This site on the chaperone NapD from Desulfobulbaceae poses a mixed chemical problem. A helix offers small and aliphatic side chains to cover, the neighbouring strand presents a glutamate and backbone groups that need hydrogen-bond partners once water is displaced, and a second helix carries both positive and negative charge. The binder is a nanobody. All structures and binding outcomes here are computed, and none is measured.

Target sequence: MPIGGAVIAIRPADMETATTQLLALAGVEIHGADQRGNIVAVLETQTCDEMERLLTAINECPLVLHAGLTYLNMEDQLADTVNTRTRPTGEDGAGV

Starting nanobody: QVQLVESGGGLAQAGGSLRLSCAASGRTISNYGVAWFRQPPGKEREFVAAGSRSGGSTYYADSVKGRFTISRDNAKNTVYLQMNSLKPEDTAVYYCAALRWDLDTGKLTEEYWGQGTQVTVSS

Computed backbone of the complex, before any changes:
């Protein structure tokens, strides 16, 4: 099952509303948030197709300024293109 | 269709504790995000806490962080809010919500609210 780390940018004033909405999505877990409106989340889906749809849905939320994966682990899918370590890197993600 | 009924409110002294319950019926809440909101007297409704659909993570308003804990018991189909170190500012009607966002549309598709339970904290 694909597991990804994401940073989701929200305006600080919208944080509480946005987190309520994000936590209503299947496969989203919030693991940190700062006062500047950055949310650190772990995304877990059944398939890579579902991961793509989840990230798209997050980016289409009106309160979300942008969201991007910092890493993606797809060992169940034998995904060769994804860094299997949990540490974010700048190279494949071009930064967060 | 989900129906939510809050209970456990009442009168507490400052520094005391209360545990609110939100009993769900109709469907299991295991597929819903859950949240607590409150409306203090003469003020707009404000966020208190939220929990993910899986129960794996939570988020709290700064004003309650470290004092309140949201949790759920899927076997009892119930959401809880443990309120410790109560302050007079916590006086409000507390509302439970169950929320589901449709992945395919990217929009909130199910939103259920309880009728609320009064919490009054005296100094």
């Amino acid at each position: 099952m694909p597991i990804g780390g994401a940073v989701i940018a929200i305006r600080p004033a919208d944080m509480e509303t946005a987190t309520t909405q994000l936590l209503a999505l299947a496969g989203v877990e919030i693991h940190g948030a700062d006062q500047r409106g950055n949310i650190v989340a772990v995304l877990e889906t059944q398939t890579c197709d579902e991961m793509e749809r989840l990230l798209t849905a997050i980016n289409e939320c009106p309160l979300v300024l942008h969201a991007g994966l910092t890493y993606l682990n797809m060992e169940d899918q034998l995904a060769d293109t994804v860094n299997t370590r949990t540490r974010p890197t700048g190279e494949d993600g071009a930064g967060v | 269709q989900v129906q939510l009924v809050e209970s456990g409110g009442g009168l507490a002294q400052a520094g005391g504790s209360l545990r609110l319950s939100c009993a769900a019926s109709g469907r299991t809440i295991s597929n819903y995000g859950v949240a607590w909101f409150r409306q203090p007297p003469g003020k707009e409704r404000e966020f208190v806490a939220a929990g993910s659909r899986s129960g794996g993570s939570t988020y709290y308003a700064d004003s309650v962080k470290g004092r309140f804990t949201i949790s759920r018991d899927n076997a009892k189909n119930t959401v809880y809010l443990q309120m410790n170190s109560l302050k007079p500012e916590d006086t409000a009607v507390y509302y439970c919500a169950a929320l589901r966002w449709d992945l395919d549309t990217g929009k909130l598709t199910e939103e259920y609210w309880g009728q609320g339970t009064q919490v009054t904290v005296s100094s």

Numbering is sequential along each chain and follows no antibody scheme. In the starting model, binder S52, S54 and S57 in CDR2 hydrogen-bond to target E29. Binder F47, R53, Y59, L99 and W101 line the target's first helix and the loop after it, from E16 to A26. Binder L103 and D104 reach the second helix, where the target has its own R53.

## Step 1: positions 99 and 103

L99->F + L103->R ranks far worse than the start. These CDR3 leucines normally rest on the target, L99 on T20 and L103 on R53 and L54. The variant has no reliable pose, so the effects of the bulky ring and the new charge cannot be separated.

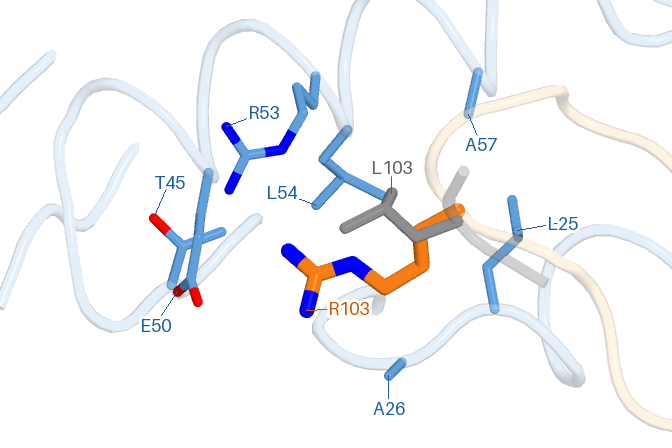
L103->R near target L25, R53 and L54, with the old side chain gray, the new one orange and target residues blue. Throughout, dashed lines are the polar contacts of just the one model drawn; some don't hold up in repeat predictions, and the text doesn't count them.

## Step 2: positions 33 and 103

With G33->A + L103->R, computed binding goes down sharply. Binder G33 in CDR1 lies just within reach of target L23 and A24, where even a methyl group might crowd the helix. No dependable complex emerges, and the arginine could also be responsible.

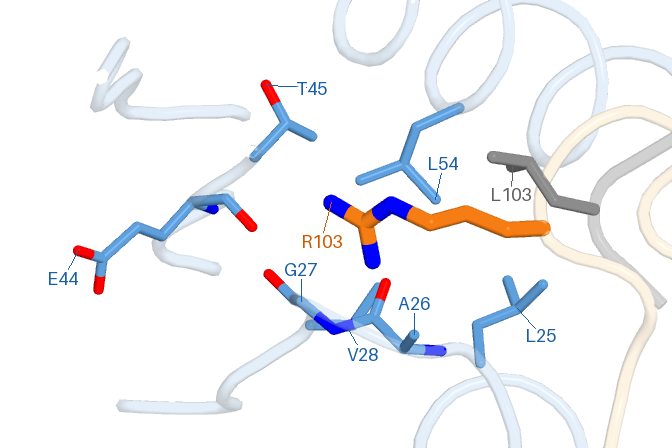
L103->R overlaid on the earlier design's pose, near target A26, E44 and L54.

## Step 3: positions 52 and 57

S52->W + S57->K is predicted to diminish binding greatly. Both serines hydrogen-bond to target E29, while S52 also contacts target L23 and S57 bonds to the backbone of target I30. The variant cannot be placed with confidence. Lysine complements glutamate in charge, but these larger side chains probably disturb the short-range bonding.

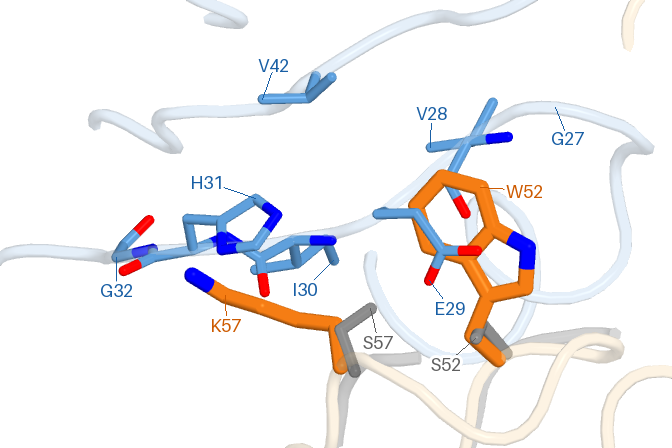
S52->W + S57->K superimposed on the earlier pose, beside target E29, I30 and H31.

## Step 4: positions 101 and 107

W101->M + K107->R ranks better and becomes the best design so far. In CDR3, methionine keeps tryptophan's contacts with target Q21, A24, L25 and C61, along with the backbone hydrogen bond to A24. Binder Y59 also gains contact with target M15. Neither residue at binder position 107 touches the target consistently. A flexible methionine may fit this largely nonpolar patch more easily, though neither mutation is tested alone.

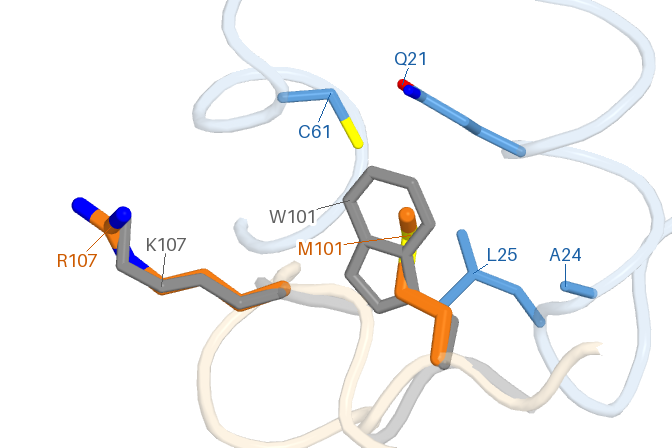
W101->M + K107->R, shown with target Q21, A24, L25 and C61.

## Step 5: positions 33 and 104

Predicted affinity decreases steeply with G33->V + D104->S. Valine adds a branched group where glycine skims target L23 and A24, and serine cannot keep the CDR3 aspartate's salt bridge to target R53. Either could explain the loss, and the model offers no trustworthy pose to distinguish them.

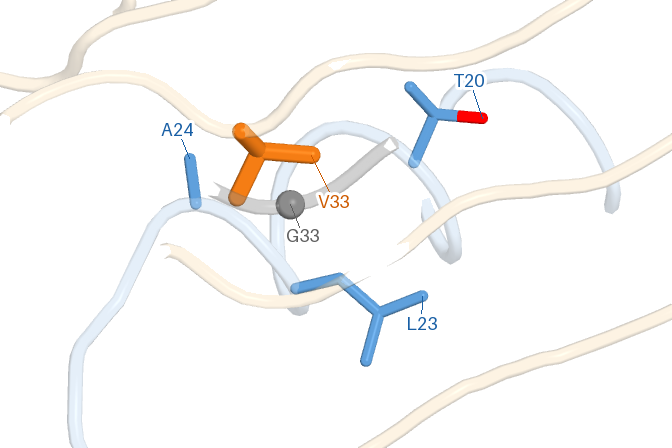
G33->V next to target T20, L23 and A24.

## Step 6: positions 51 and 99

G51->L + L99->Q ranks much worse than the best design so far. Binder G51 in CDR2 only grazes target L23, while binder L99 covers target T20. The new binding mode is uncertain. Leucine may crowd CDR2, or glutamine's amide may be a poor substitute for a hydrocarbon contact.

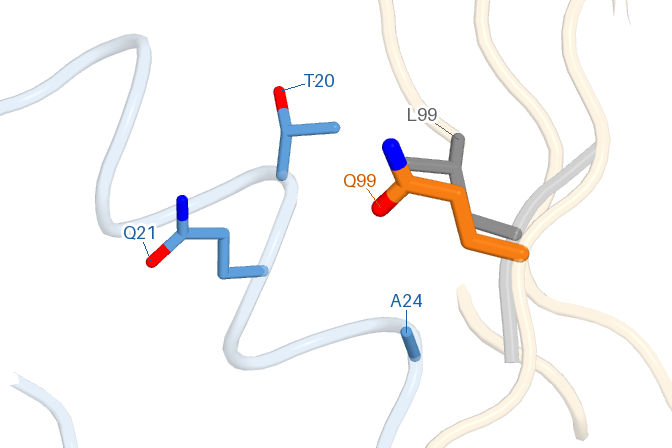
L99->Q with target T20, Q21 and A24.

## Step 7: positions 57 and 106

Computed binding goes far down for S57->Q + G106->V. Binder S57 bonds to target E29 and I30, and binder G106 in CDR3 brushes target A57 and C61. Glutamine may be too long for the serine's bonds, and valine may restrict the loop, but no convincing pose is available to check either idea.

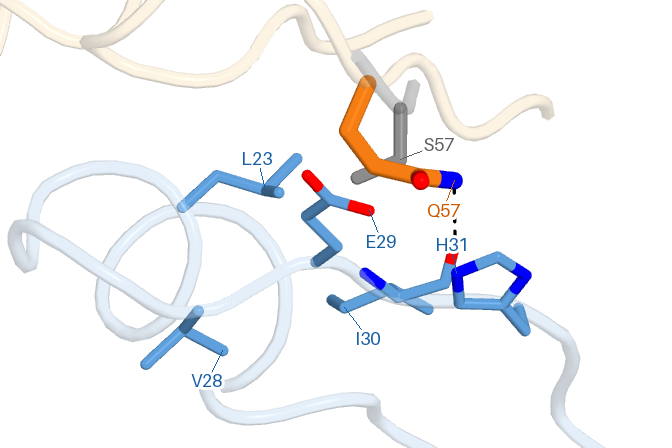
S57->Q beside target V28, E29 and I30.

## Step 8: position 101

M101->L alone is predicted to diminish binding severely. Methionine lies against target Q21, A24, L25 and C61, whereas the leucine variant finds no well-defined position. Since tryptophan also makes these contacts, hydrophobicity appears insufficient. Leucine's shorter, forked side chain may lack the necessary reach or shape.

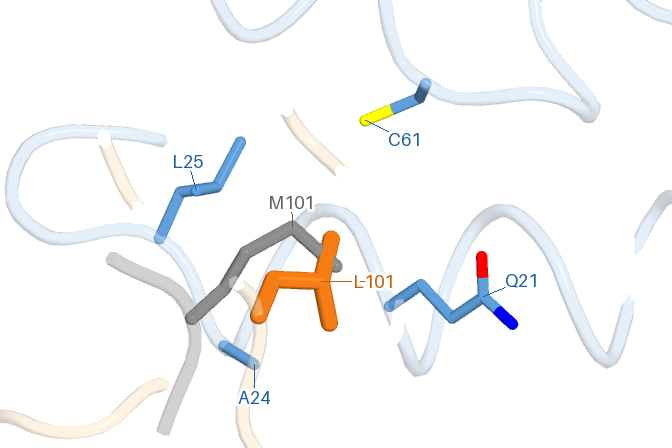
M101->L among target Q21, A24, L25 and C61.

## Step 9: position 50

A50->E ranks far worse. This CDR2 alanine makes only light contact with target T20 and L23, and the glutamate variant yields no reliable complex. A likely reason is that a larger, charged group enters a tight space with no positive partner to repay the loss of water.

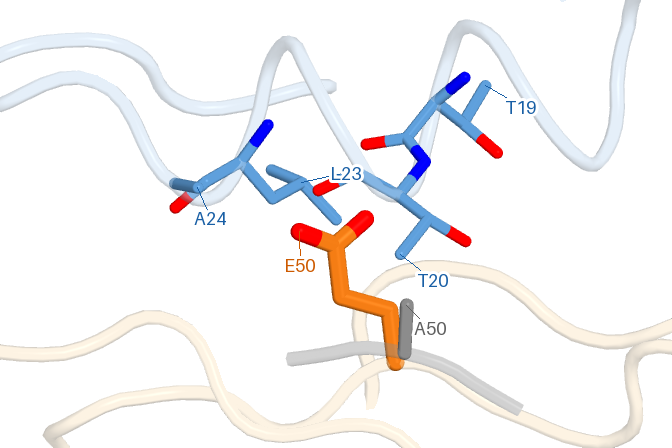
A50->E laid onto the earlier pose, near target T19, T20 and L23.

## Step 10: positions 57 and 103

For S57->T + L103->K, predicted affinity decreases greatly. Threonine keeps the hydrogen bonds to target E29 but loses serine's packing and hydrogen bond with target I30. Lysine only skims target L25, R53 and A57, where leucine rested on R53 and L54.

Elsewhere, binder S52 loses target L23, and binder R53 loses its bond to target A24 and its contact with L25. Binder Y59 and L99 gain target I30 and Q21, respectively. The interface seems to shift unfavorably, through either mutation or both.

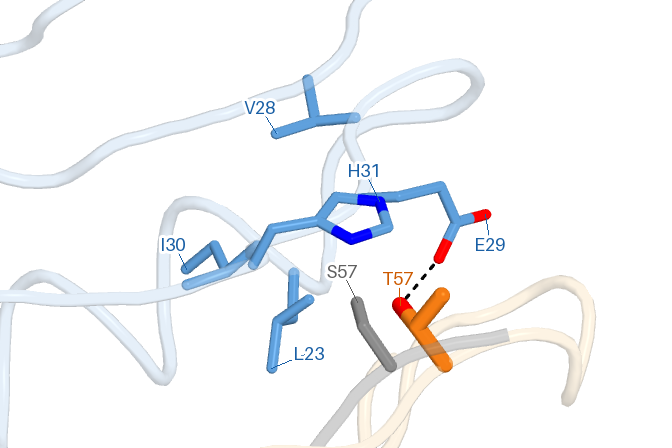
S57->T with target L23, E29 and I30.

## Step 11: position 35

A35->T leaves computed binding about unchanged and is not carried forward. Threonine turns a marginal CDR1 contact with target T20 into firmer packing, while binder R53 loses its backbone hydrogen bond to target L23. The gain and loss may offset each other.

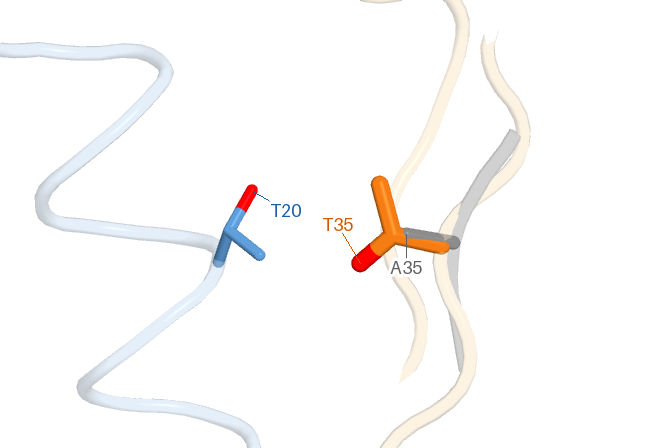
A35->T beside target T20.

## Step 12: positions 33 and 104

G33->P + D104->P ranks much worse. The pair replaces the glycine next to target L23 and A24 and removes the charge that pairs with target R53. Proline also constrains the backbone, so CDR1 or CDR3 may be distorted, although the modelled complex is too uncertain to show this.

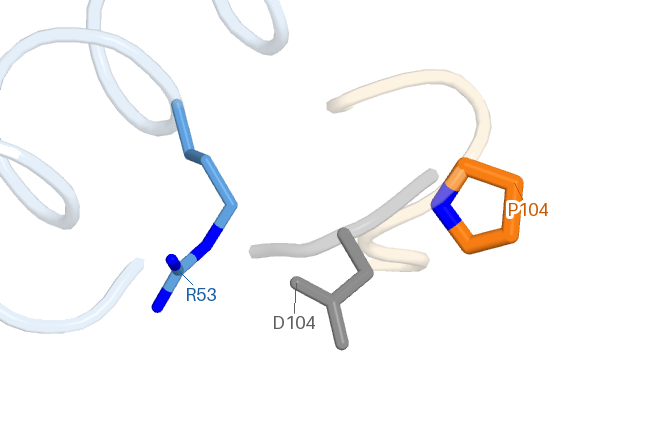
D104->P overlaid on the earlier pose, with target R53.

## Step 13: position 33

On its own, G33->T sends computed binding sharply down. Glycine's slight contact with target L23 and A24 gives way to an unresolved binding mode. This isolates position 33 and suggests a need for glycine's small size or backbone freedom, consistent with the pairs containing alanine, valine and proline.

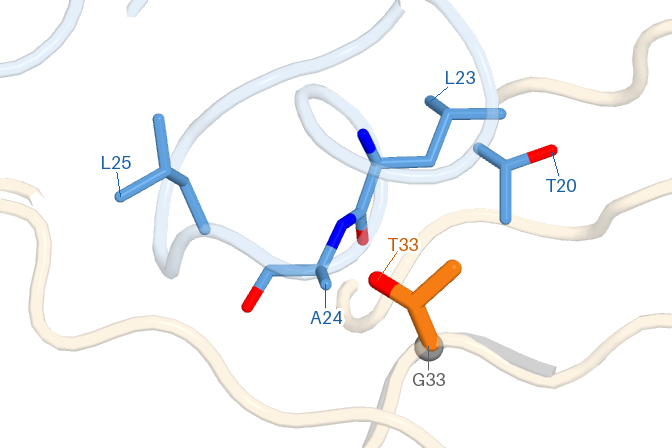
G33->T placed on the earlier pose, near target T20, L23 and A24.

## Step 14: position 99

L99->S brings a large decrease in predicted affinity. The binder still docks, but serine scarcely reaches target T20 and A24, where leucine sat firmly against T20. Lost nonpolar coverage of the helix is the likely cost.

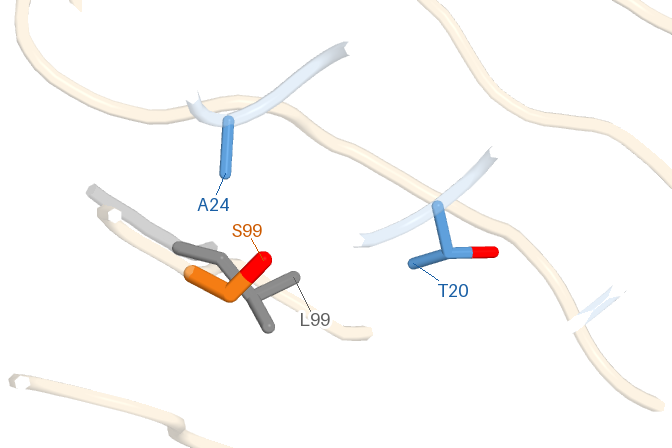
L99->S facing target T20 and A24.

## Step 15: positions 54 and 99

S54->E + L99->M is predicted to diminish binding heavily. Binder S54 hydrogen-bonds to target E29, which a glutamate would probably repel. Methionine preserves nonpolar character at the contact with target T20 but changes its shape. Without a credible pose, the share of each remains unknown.

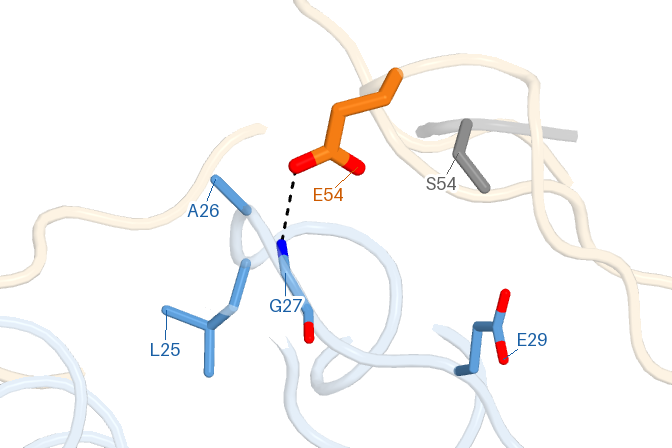
S54->E near target A26, G27 and E29.

## Step 16: positions 54 and 57

S54->L + S57->G ranks far worse. Both mutations remove hydroxyls that bond to target E29, and glycine also gives up the side-chain bond to the backbone of target I30. The model settles on no clear arrangement, plausibly because the carboxylate is left short of partners.

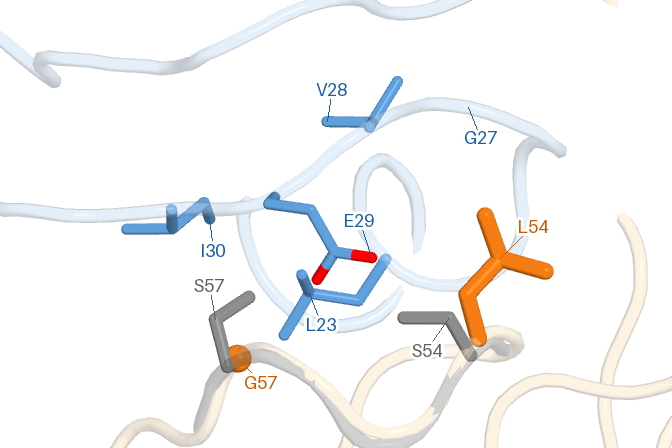
S54->L + S57->G superimposed on the earlier pose, beside target G27, E29 and I30.

## Step 17: positions 53 and 56

R53->L + G56->Y is predicted to boost binding, and both CDR2 mutations join the best design so far. Leucine still rests on target A24 and A26, but loses arginine's contact with L25 and the hydrogen bonds to L23 and A24. Tyrosine, like glycine, only grazes target E29.

Binder A50 now meets target T20, while binder M101 loses its backbone bond to target A24 and binder L103 leaves target L54. These contacts do not readily explain the gain, and neither mutation can be credited alone.

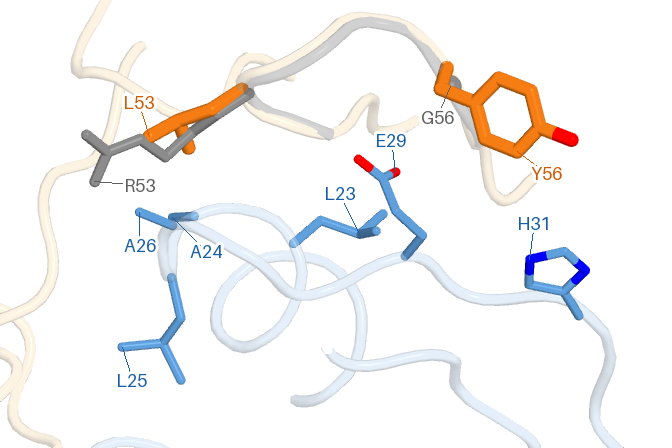
R53->L + G56->Y with target A24, A26, E29 and H31.

## Step 18: positions 57 and 59

Computed binding goes down steeply with S57->A + Y59->H. Alanine lacks the hydroxyl that bonds to target E29 and I30, and histidine offers a smaller ring where the CDR2 tyrosine covers target M15, E16 and T19. Either loss could matter, and the variant's placement is unreliable.

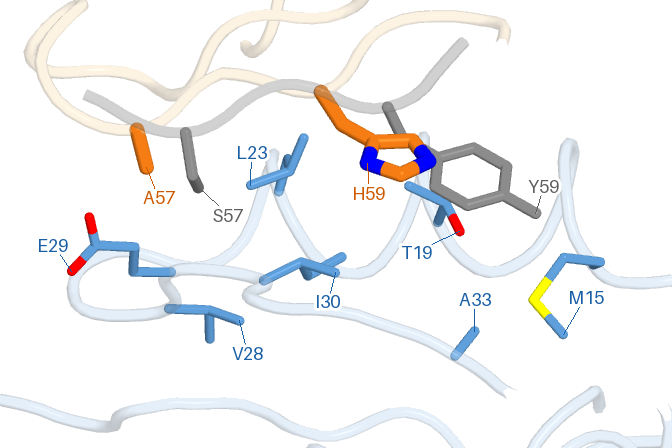
S57->A + Y59->H near target M15, T19, E29 and I30.

## Step 19: position 103

With L103->R, predicted affinity increases, and the mutation is kept. Leucine at this stage rests on target L25. Arginine instead lies against target A26 and L54 and hydrogen-bonds to the A26 backbone. Binder Y56 gains target H31 and binder M101 recovers its backbone bond to target A24, while binder D104 loses its salt bridge to target R53.

Arginine probably suits this spot by combining a long stem for packing with a tip that donates hydrogen bonds. The losses in steps 1 and 2 may therefore reflect its partner mutations or the earlier sequence background.

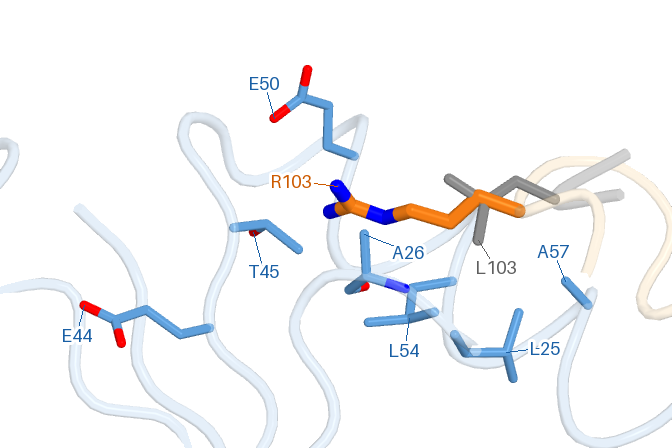
L103->R among target L25, A26, E44 and L54.

## The final design

The best design overall carries R53->L + G56->Y + W101->M + L103->R + K107->R. It ranks far better than the start, and its interface is predicted with confidence.

Final sequence: QVQLVESGGGLAQAGGSLRLSCAASGRTISNYGVAWFRQPPGKEREFVAAGSLSGYSTYYADSVKGRFTISRDNAKNTVYLQMNSLKPEDTAVYYCAALRMDRDTGRLTEEYWGQGTQVTVSS

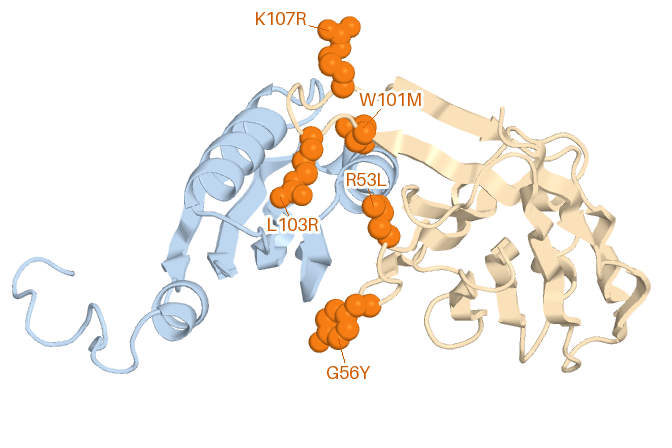
The whole final complex, with the target pale blue, the binder pale orange and the side chains that differ from the start as orange spheres.

## What the predictions favor

At the target's strand, the predictions favor small hydroxyl side chains. Binder S52, S54 and S57 surround target E29, and S57 also bonds to the I30 backbone. Every variant that changes these serines ranks far worse, although each carries two mutations.

Along the target's first helix and adjoining loop, they favor nonpolar packing of a particular shape: binder L99 on target T20, and binder M101 on target Q21, A24 and L25. Binder F47 and Y59 supply aromatic contacts around target E16. Binder L53 and Y56 are favored as a pair, and with them present, arginine is preferred to leucine at position 103, even as the neighbouring salt bridge is lost.

The clearest changes to avoid in the binder are threonine in place of G33, glutamate at 50, serine at 99 and leucine at 101, each of which sharply lowers predicted binding by itself. More broadly, the models favor keeping glycine at 33 and a small, uncharged residue at 50, where the target helix comes close.